# Changing a nanobody against a Plantibacter PaaI family thioesterase

Target, a PaaI family thioesterase from Plantibacter: MTERTTGPVSEVRSKTLEYRAPERDAKAVFSRSGIEQLRAMAAGEAADPPISSHVGLRVASVEEGDVVMTAEPDESHYNPIGSVHGGFFATVLDSVCGCAVHSTLPAGVGYTTLELKVSFLRPVTAETGTVTAHGWVTKGGRNAAFVEADLRDADGQVLATASSTCLIVRPDSGR

Starting nanobody, numbered sequentially along the chain: DVQLVESGGGLVQPGGSLRLSCAASESTFRKPVWAWYRQGPGEQRELVAVIYSNGFAIYADSVKGRFTISRDNAKNMVYLLMSNLRPEDTAVYYCNRDRDDPWGQGTQVTVSS

In silico complex, binder last:
Amino acid sequence: MTERTTGPVSEVRSKTLEYRAPERDAKAVFSRSGIEQLRAMAAGEAADPPISSHVGLRVASVEEGDVVMTAEPDESHYNPIGSVHGGFFATVLDSVCGCAVHSTLPAGVGYTTLELKVSFLRPVTAETGTVTAHGWVTKGGRNAAFVEADLRDADGQVLATASSTCLIVRPDSGR
Amino acid sequence: DVQLVESGGGLVQPGGSLRLSCAASESTFRKPVWAWYRQGPGEQRELVAVIYSNGFAIYADSVKGRFTISRDNAKNMVYLLMSNLRPEDTAVYYCNRDRDDPWGQGTQVTVSS
């Protein structure tokens, strides 16, 4: 284990994250429809994915194919030049796109992301505060779903946009 | 080529209510977000409320509990119900979908006894 400073004039900063171990039984994870699972997460009745602790991601509102989440940028998300790293945007937008797709799926049906494209429109810093991610399914099909998303600050300014394609994963042979 | 038309403003006494409406001329593509902004004399335009396509709404602190934003996606309309109005709510109110639309003329709200 090696700790490094960022430079001779910079102090070391630290951040503690807590997360629940991910569910090991896939049957338990998919025992509910996607919208029921997401609503349970929003209510604190089901665990958030561990990645959520890293970016302060929370489910704010869920409707079928139409999901809002919030996230909390801070300086631990910075690139070397003092703004939030593109990976933070990608993590948040991937999550809201996936949740929008998941909210359309019945129990026993899953998905996996095949593509995520992010356009970065404005820089973000810790002073930006809470950001709001919105994902909506633009086309749902038996085998694939297409989803769009954006990320906004408290003033409604678009910070980034995304599109994603998800593969729908169904039990074999219609069982 | 969207044109935004705000309406419903007027002169009202403190404590009164108004309902603003906004229509867009184009309905060929559903926009995910609608918002109301306002600009008082000599001030910068500020966000009042945002509503997402799924009905989730966010409000500026200065209007929470007094204003309600709503949308009718079928009619391509957004509304702002303003209650318990105060003199500091005096402004020209504008709607916009993504800050990229051309601004409309706005609707004047004046709160004065």
């Amino acid at each position: 284990m090696t700790e490094r400073t960022t430079g001779p004039v910079s102090e070391v900063r630290s951040k503690t994250l807590e997360y629940r171990a991910p569910e090991r039984d896939a049957k338990a994870v998919f025992s509910r429809s996607g919208i029921e699972q997401l609503r349970a997460m929003a209510a604190g009745e089901a665990a958030d994915p561990p990645i959520s602790s890293h970016v302060g991601l929370r489910v704010a509102s869920v409707e079928e194919g139409d999901v809002v989440m919030t996230a909390e940028p801070d300086e631990s998300h910075y690139n070397p030049i003092g703004s939030v790293h593109g990976g933070f945007f990608a993590t948040v937008l991937d999550s809201v796109c996936g949740c929008a797709v998941h909210s359309t799926l019945p129990a026993g049906v899953g998905y996996t992301t095949l593509e995520l494209k992010v356009s970065f429109l404005r820089p973000v810093t810790a002073e930006t505060g809470t950001v709001t991610a919105h994902g909506w399914v633009t086309k749902g099909g038996r085998n694939a779903a297409f989803v769009e998303a954006d990320l906004r600050d408290a003033d409604g300014q678009v910070l980034a946009t995304a599109s994603s394609t998800c593969l729908i994963v169904r039990p074999d042979s219609g069982r | 080529d969207v044109q935004l038309v705000e309406s419903g403003g007027g002169l009202v006494q403190p404590g009164g209510s108004l309902r603003l409406s906004c229509a867009a001329s184009e309905s060929t593509f559903r926009k995910p977000v609608w918002a109301w902004y306002r600009q008082g004399p000599g001030e910068q335009r500020e966000l009042v409320a945002v509503i997402y396509s799924n009905g989730f709404a966010i409000y500026a602190d200065s209007v929470k509990g007094r204003f309600t934003i709503s949308r009718d996606n079928a009619k391509n309309m957004v509304y702002l119900l303003m209650s318990n109005l105060r003199p500091e709510d005096t402004a020209v109110y504008y709607c916009n979908r993504d800050r990229d639309d051309p601004w409309g003329q706005g609707t004047q709200v004046t709160v004065s006894s």

All structures and binding effects described here were computed, and none was measured.

## Candidate 1: S53G+R97L

The binder with S53G+R97L was predicted to be a much weaker hit than the starting design, which remained the incumbent. In CDR2, Ser53 had hydrogen-bonded to target Asp66 and His134, while Arg97 in CDR3 had only grazed target Arg152. The candidate could not be placed reliably on the target. Glycine has no hydroxyl and loosens the backbone, a plausible cause, although the leucine may also have contributed.

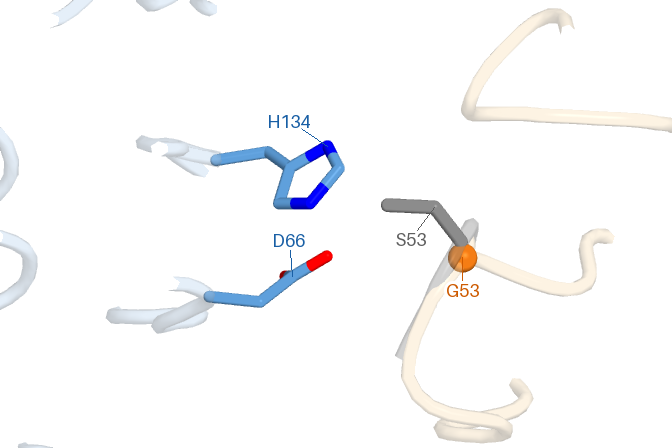
S53G beside target Asp66 and His134, with the old side chain in gray, the new one in orange and target residues in blue. Only one of the repeated predictions is pictured each time, with dashes for its possible hydrogen bonds; the text follows the consensus of the predictions, so the two can differ.

## Candidate 2: V33W+N54I

With V33W+N54I, predicted affinity fell sharply, and the incumbent stayed. Val33 in CDR1 had rested against target Arg152. Asn54 in CDR2 had hydrogen-bonded to target Ser61 and the backbone of Asp66, and lay against Glu63. No dependable binding mode emerged. Isoleucine cannot make the amide's hydrogen bonds, and tryptophan may have been too large for the space valine filled.

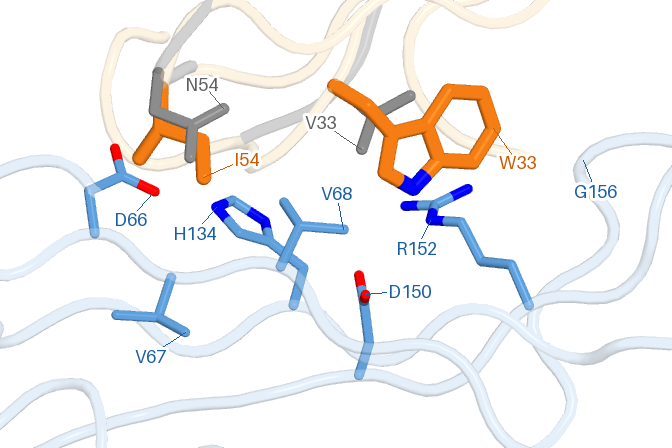
N54I and V33W, laid onto the earlier design's pose, near target Asp66, Val68, His134 and Arg152.

## Candidate 3: F56V+R97W

Modelling of F56V+R97W indicated severely impaired binding, so neither change was kept. The Phe56 ring in CDR2 had covered target Ala60, Ser61 and Val68, whereas Arg97 had been marginal. The candidate's position on the target was uncertain. Valine probably lacked the reach to cover that largely nonpolar patch, though the bulky Trp97 could share the blame.

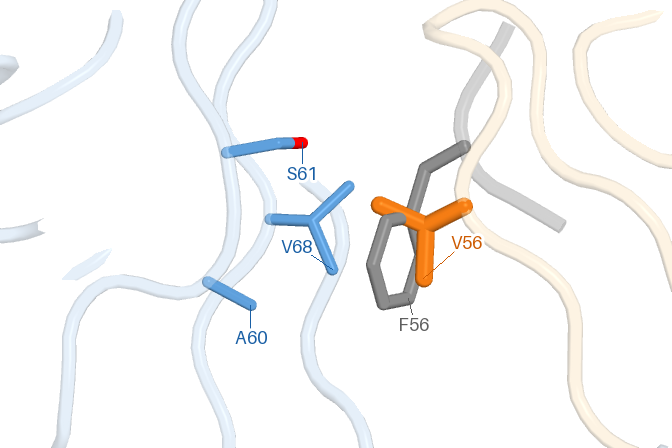
F56V with target Ala60, Ser61 and Val68.

## Candidate 4: K31Y+V33P

K31Y+V33P gave a stronger predicted hit and became the incumbent. Lys31 in CDR1 had made no lasting contact, but Tyr31 settled against target Trp136. Pro33 leaned on target Arg152 as valine had. An aromatic ring is a natural partner for tryptophan, and proline may have stiffened the loop, but the two changes were not tested separately.

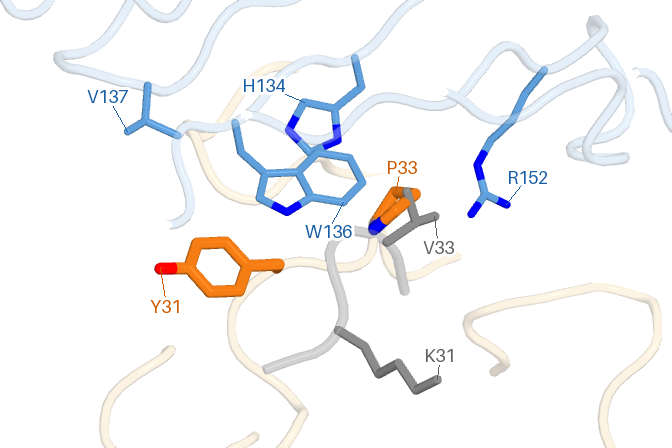
K31Y and V33P near target His134, Trp136, Val137 and Arg152.

## Candidate 5: Y52F+I58Q

When the binder was modified through Y52F+I58Q, its predicted affinity held about steady, and the incumbent was retained. Both positions lie in CDR2. Phe52 sat against target Val68, Thr132 and His134 just as Tyr52 had, suggesting that the ring mattered more than the hydroxyl. Gln58 replaced isoleucine's nonpolar contact with target Thr132 by a hydrogen bond. Threonine offers both a methyl and a hydroxyl, so it can suit either partner.

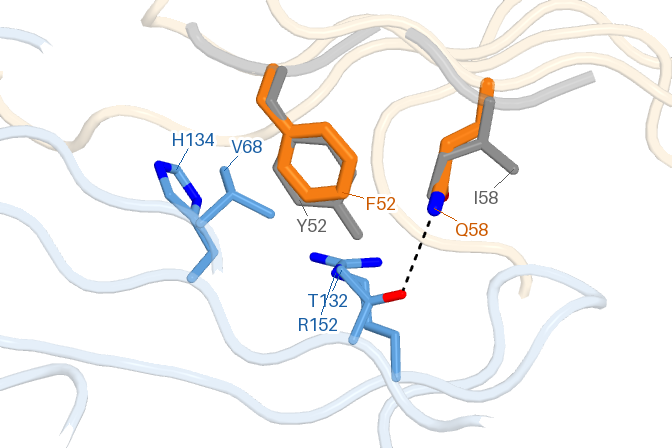
Y52F and I58Q with target Val68, Thr132, His134 and Arg152.

## Candidate 6: Y52F+R99K

The model's verdict on Y52F+R99K was impaired binding, and the pair was dropped. Phe52 again preserved the ring's contacts. In CDR3, Arg99 had lain against target Gln157, but Lys99 only brushed Asp155 and Gln157. Lysine keeps the charge without the broad, flat guanidinium group, which may have loosened the fit against this target loop.

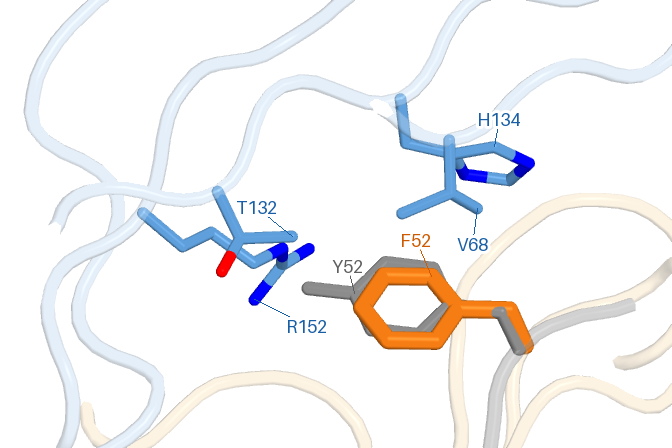
Y52F among target Val68, Thr132, His134 and Arg152.

## Candidate 7: I58Q+R99K

The binder with I58Q+R99K was computed to be a hit comparable to the incumbent, which stayed in place. Gln58 made only slight contact with target Thr132 this time, and Lys99 skimmed target Asp155, Gly156 and Gln157. Both contacts were lighter than those they replaced, so they do not explain the level result. Lysine at 99 was evidently not always costly.

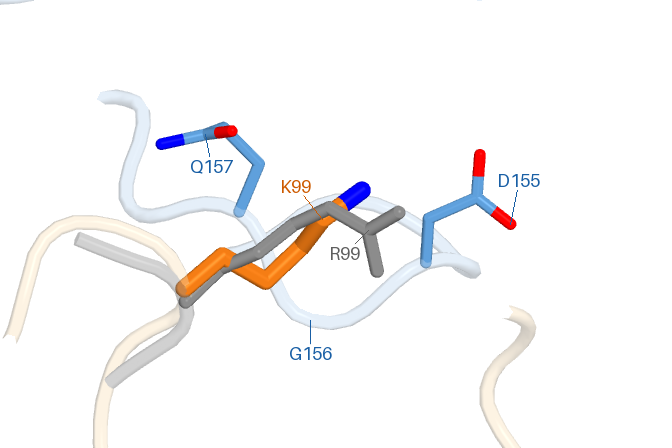
R99K beside target Asp155, Gly156 and Gln157.

## Candidate 8: S53Q+R99D

Under S53Q+R99D, expected affinity dropped steeply, and the candidate was discarded. Gln53 lost serine's hydrogen bonds to target Asp66 and His134, keeping only a faint touch on Asp66, and Asp99 no longer held target Gln157. Binder Asn54 gained a hydrogen bond to Asp66, but the backbone of binder Arg97 lost one to target Arg152. Glutamine was probably too long for the serine's site, and aspartate may have been repelled by target Asp155.

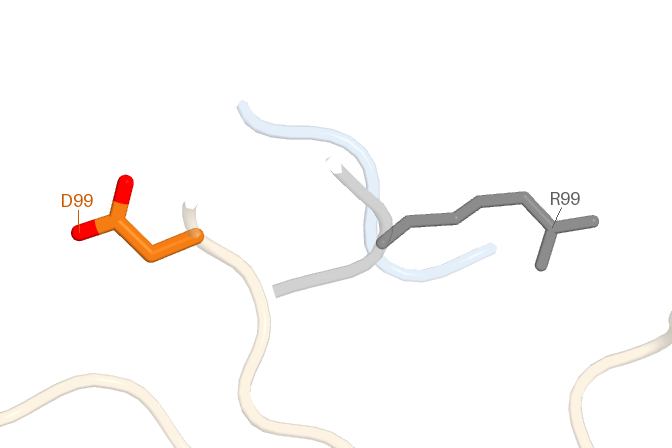
R99D, with the old binder laid onto the new pose and no target residue close enough to be drawn.

## Candidate 9: N54M+D98G

For N54M+D98G, the model returned greatly impaired binding, leaving the incumbent unchanged. Asn54 had been hydrogen-bonded to target Ser61 and the Asp66 backbone, while Asp98 in CDR3 had lightly touched target Arg152 and Val158. No trustworthy complex was obtained. Like isoleucine, methionine could not replace the amide's polar bonds, and glycine may also have made CDR3 floppier.

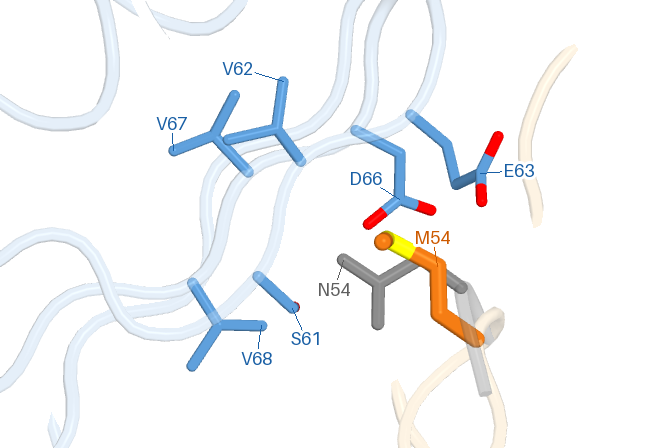
N54M near target Ser61, Val62, Glu63 and Asp66.

## Candidate 10: N54S+R97Y

N54S+R97Y made a far weaker predicted hit and was not kept. Ser54 still hydrogen-bonded to target Ser61 but lost asparagine's contacts with Glu63 and Asp66. Tyr97 lacked the backbone hydrogen bond that Arg97 had made to target Arg152, and binder Ser53 lost its bond to target His134. Polarity alone seemed insufficient at 54, where serine was probably too short to bridge the site, although Tyr97 clouds that reading.

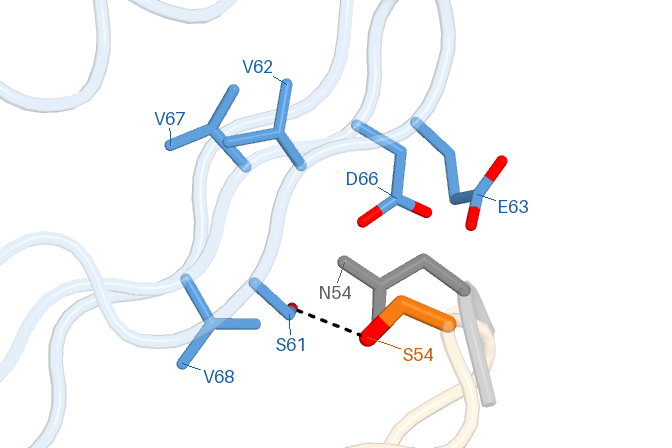
N54S near target Ser61, Glu63 and Asp66.

## Candidate 11: F29S+I58Q

Through F29S+I58Q, the binder's predicted affinity rose, and this candidate became the incumbent. Neither Phe29 nor Ser29 in CDR1 made sustained contact, while Gln58 hydrogen-bonded to target Thr132. Elsewhere, binder Tyr52 reached target Arg152, Asp98 formed a salt bridge with that arginine, and Asn54 added a hydrogen bond to the target Ser61 backbone. The backbone bond from binder Arg97 to Arg152 disappeared. Since I58Q had brought no gain in its earlier pairings, Ser29 may have helped indirectly, perhaps by letting the loops resettle.

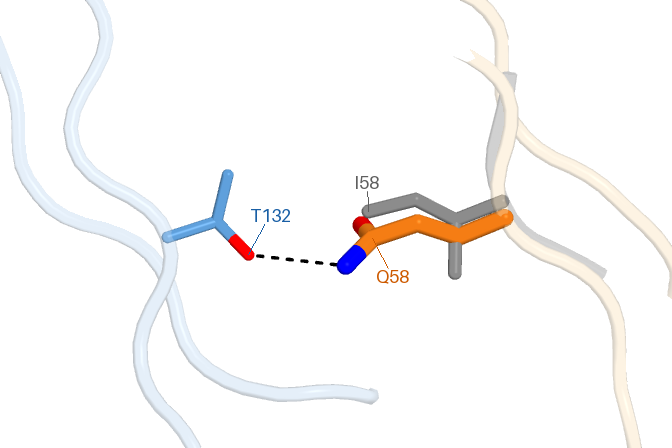
I58Q beside target Thr132.

## Candidate 12: Y52F+D101A

Model output for Y52F+D101A showed improved binding, and both changes were carried forward in a new incumbent. Phe52 kept target Val68, Thr132 and His134 but gave up Arg152, and binder Asp98 lost its salt bridge to that arginine. Position 101 in CDR3 had no stable contact before or after. The contacts do not explain this gain. Y52F had not helped in earlier pairs, so removing the charge at 101 may have mattered.

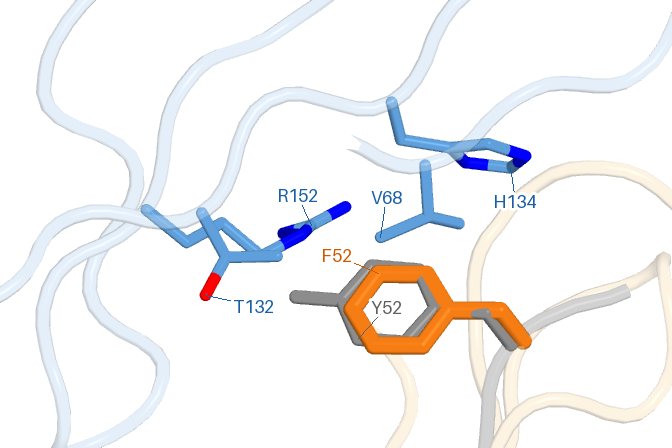
Y52F with target Val68, Thr132, His134 and Arg152.

## Candidate 13: Y31H+F52L

The binder with Y31H+F52L was modelled as a much weaker hit than the incumbent and was set aside. Tyr31 had lain against target Trp136, and Phe52 against Val68, Thr132 and His134. The model could not settle on a placement. Histidine is smaller and more polar than tyrosine, and leucine lacks a flat ring, so either could have weakened the packing against the target's strands.

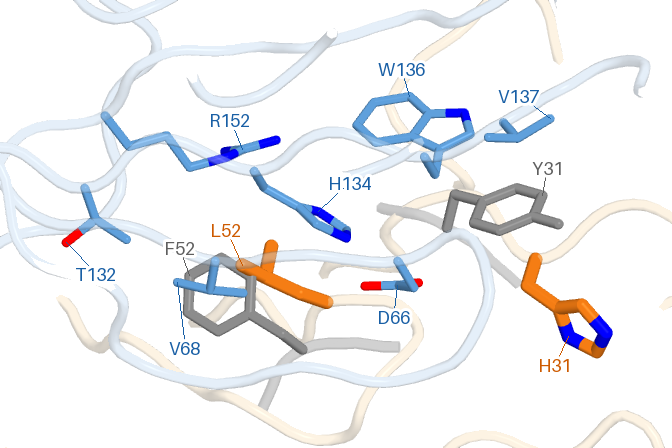
F52L and Y31H near target Val68, Thr132, His134 and Trp136.

## Candidate 14: P33M+D100L

Modifying the binder through P33M+D100L lowered its predicted affinity greatly, so the incumbent stood. Met33 still rested on target Arg152, but Leu100 in CDR3 forfeited the salt bridge between Asp100 and target Arg122. Binder Pro32 took over from Tyr31 against target Trp136, and Gln58 pressed against target Thr132. The lost charge pair was a likely cost, and replacing proline may also have shifted CDR1.

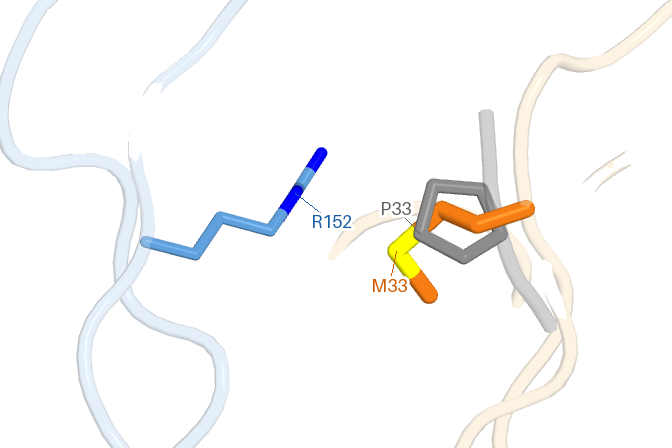
P33M against target Arg152.

## Candidate 15: F52Y+N54L

The computation for F52Y+N54L pointed to heavily impaired binding, and the pair was rejected. Phe52 had covered target Val68, Thr132 and His134, while Asn54 had hydrogen-bonded to the side chain of target Ser61 and the backbones of Ser61 and Asp66. The candidate found no reliable binding mode. Tyr52 had worked in earlier incumbents, making leucine the likelier cause: it resembles asparagine in size but has no polar group.

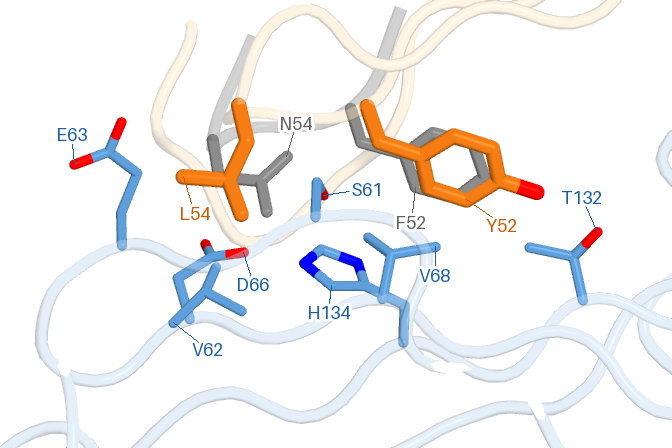
N54L and F52Y near target Ser61, Asp66, Val68, Thr132 and His134.

## Candidate 16: N54L+Q58F

N54L+Q58F was predicted to be a far weaker hit than the incumbent, which was kept. Leucine again removed the amide that bonded to target Ser61 and Asp66, and phenylalanine removed the one with which Gln58 bonded to target Thr132. Where the candidate would sit was unclear. The repeated setback strengthened the case against Leu54, while saying little about Phe58 itself.

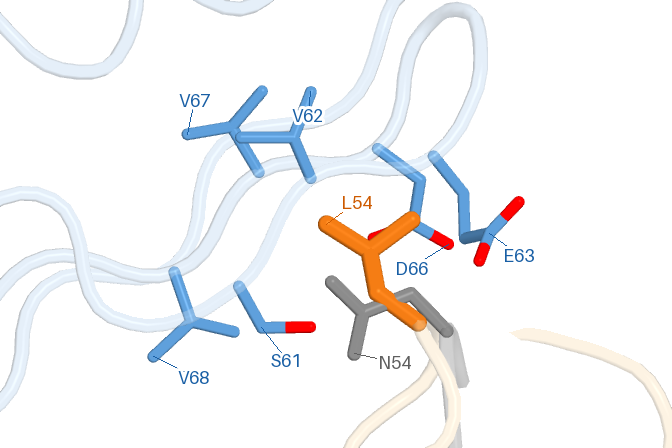
N54L, laid onto the earlier design's pose, near target Ser61, Glu63 and Asp66.

## Candidate 17: Q58Y+D100Q

With Q58Y+D100Q, computed affinity fell a long way, and the incumbent remained. Tyr58 abandoned the hydrogen bond to target Thr132 and lay against target Ala154 instead. Gln100 lost the salt bridge to target Arg122, and a renewed bridge between binder Asp98 and target Arg152 did not make up the difference. Together with Leu100, this suggested that position 100 needed its negative charge, though the ring at 58 may also have fitted poorly.

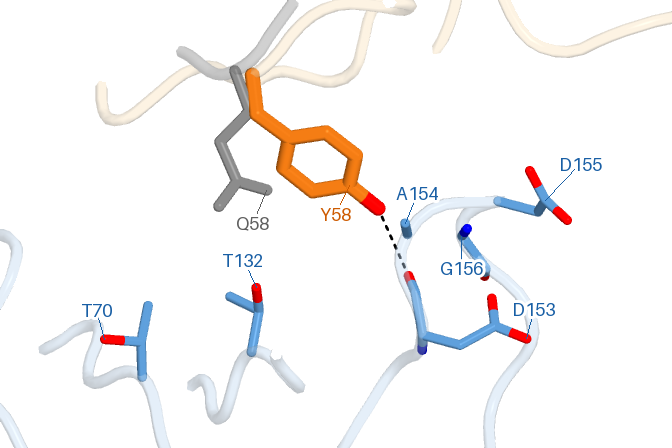
Q58Y near target Thr70, Thr132, Ala154 and Asp155.

## Candidate 18: F56Q+D100N

The model reported strongly impaired binding for F56Q+D100N, and neither change was adopted. Phe56 had covered target Ala60, Ser61 and Val68, and Asp100 had paired with target Arg122. The complex could not be modelled with confidence. Glutamine offers little nonpolar surface, and asparagine keeps aspartate's shape without its charge, so either loss could account for the result.

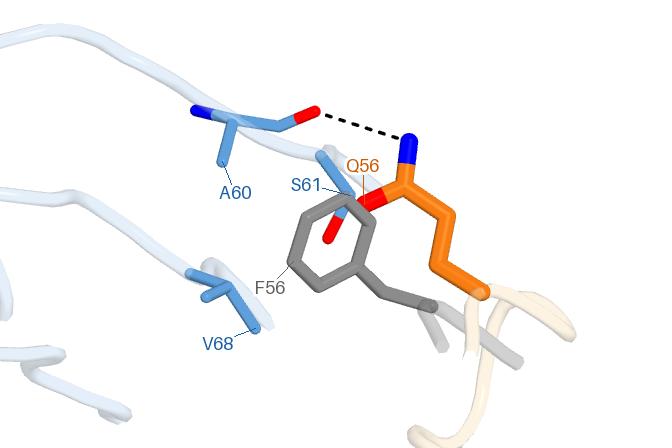
F56Q with target Ala60, Ser61 and Val68.

## The resulting design

The best design was candidate 12, which carried F29S+K31Y+V33P+Y52F+I58Q+D101A. It was predicted to bind far better than the starting nanobody, and its interface was modelled with confidence.

Its sequence: DVQLVESGGGLVQPGGSLRLSCAASESTSRYPPWAWYRQGPGEQRELVAVIFSNGFAQYADSVKGRFTISRDNAKNMVYLLMSNLRPEDTAVYYCNRDRDAPWGQGTQVTVSS

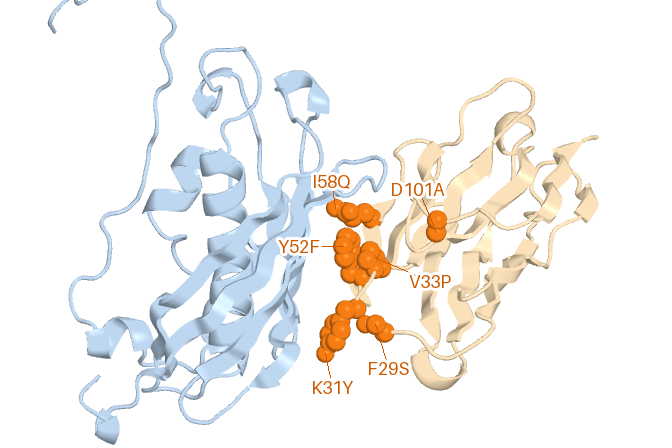
The whole final complex, with the target in pale blue, the binder in pale orange and the side chains that differ from the start as orange spheres.

## What this target wants from a binder

The predictions favored a CDR2 that combined aromatic packing with short polar side chains on the target's strands. Position 52 suited phenylalanine or tyrosine over target Val68, Thr132 and His134, and position 56 suited phenylalanine over Ala60, Ser61 and Val68. Between them, Ser53 hydrogen-bonded to target Asp66 and His134, and Asn54 to Ser61 and Asp66. Position 58 accepted isoleucine or glutamine against target Thr132.

In CDR1, the favored pair was Tyr31 against target Trp136 and compact Pro33 against Arg152. In CDR3, it was a negatively charged Asp100 facing target Arg122, and Arg99 lying along Gly156 and Gln157 while hydrogen-bonding to the Asp155 backbone. Framework Tyr37 also bonded to that backbone, and Leu47 rested against Asp155, though neither was varied. Ser29 and Ala101 accompanied predicted gains without steadily touching the target.

The predictions argued against replacing Asn54, especially with a hydrophobic residue, as well as against altering Ser53, removing the rings at 52 or 56, neutralizing Asp100 or making 99 acidic. Large side chains at 33, aromatics at 58 and replacements of Arg97 also appeared only in much weaker predicted binders. Because every candidate combined two changes, these preferences are inferences, best supported at positions 54 and 100, where several different replacements pointed the same way.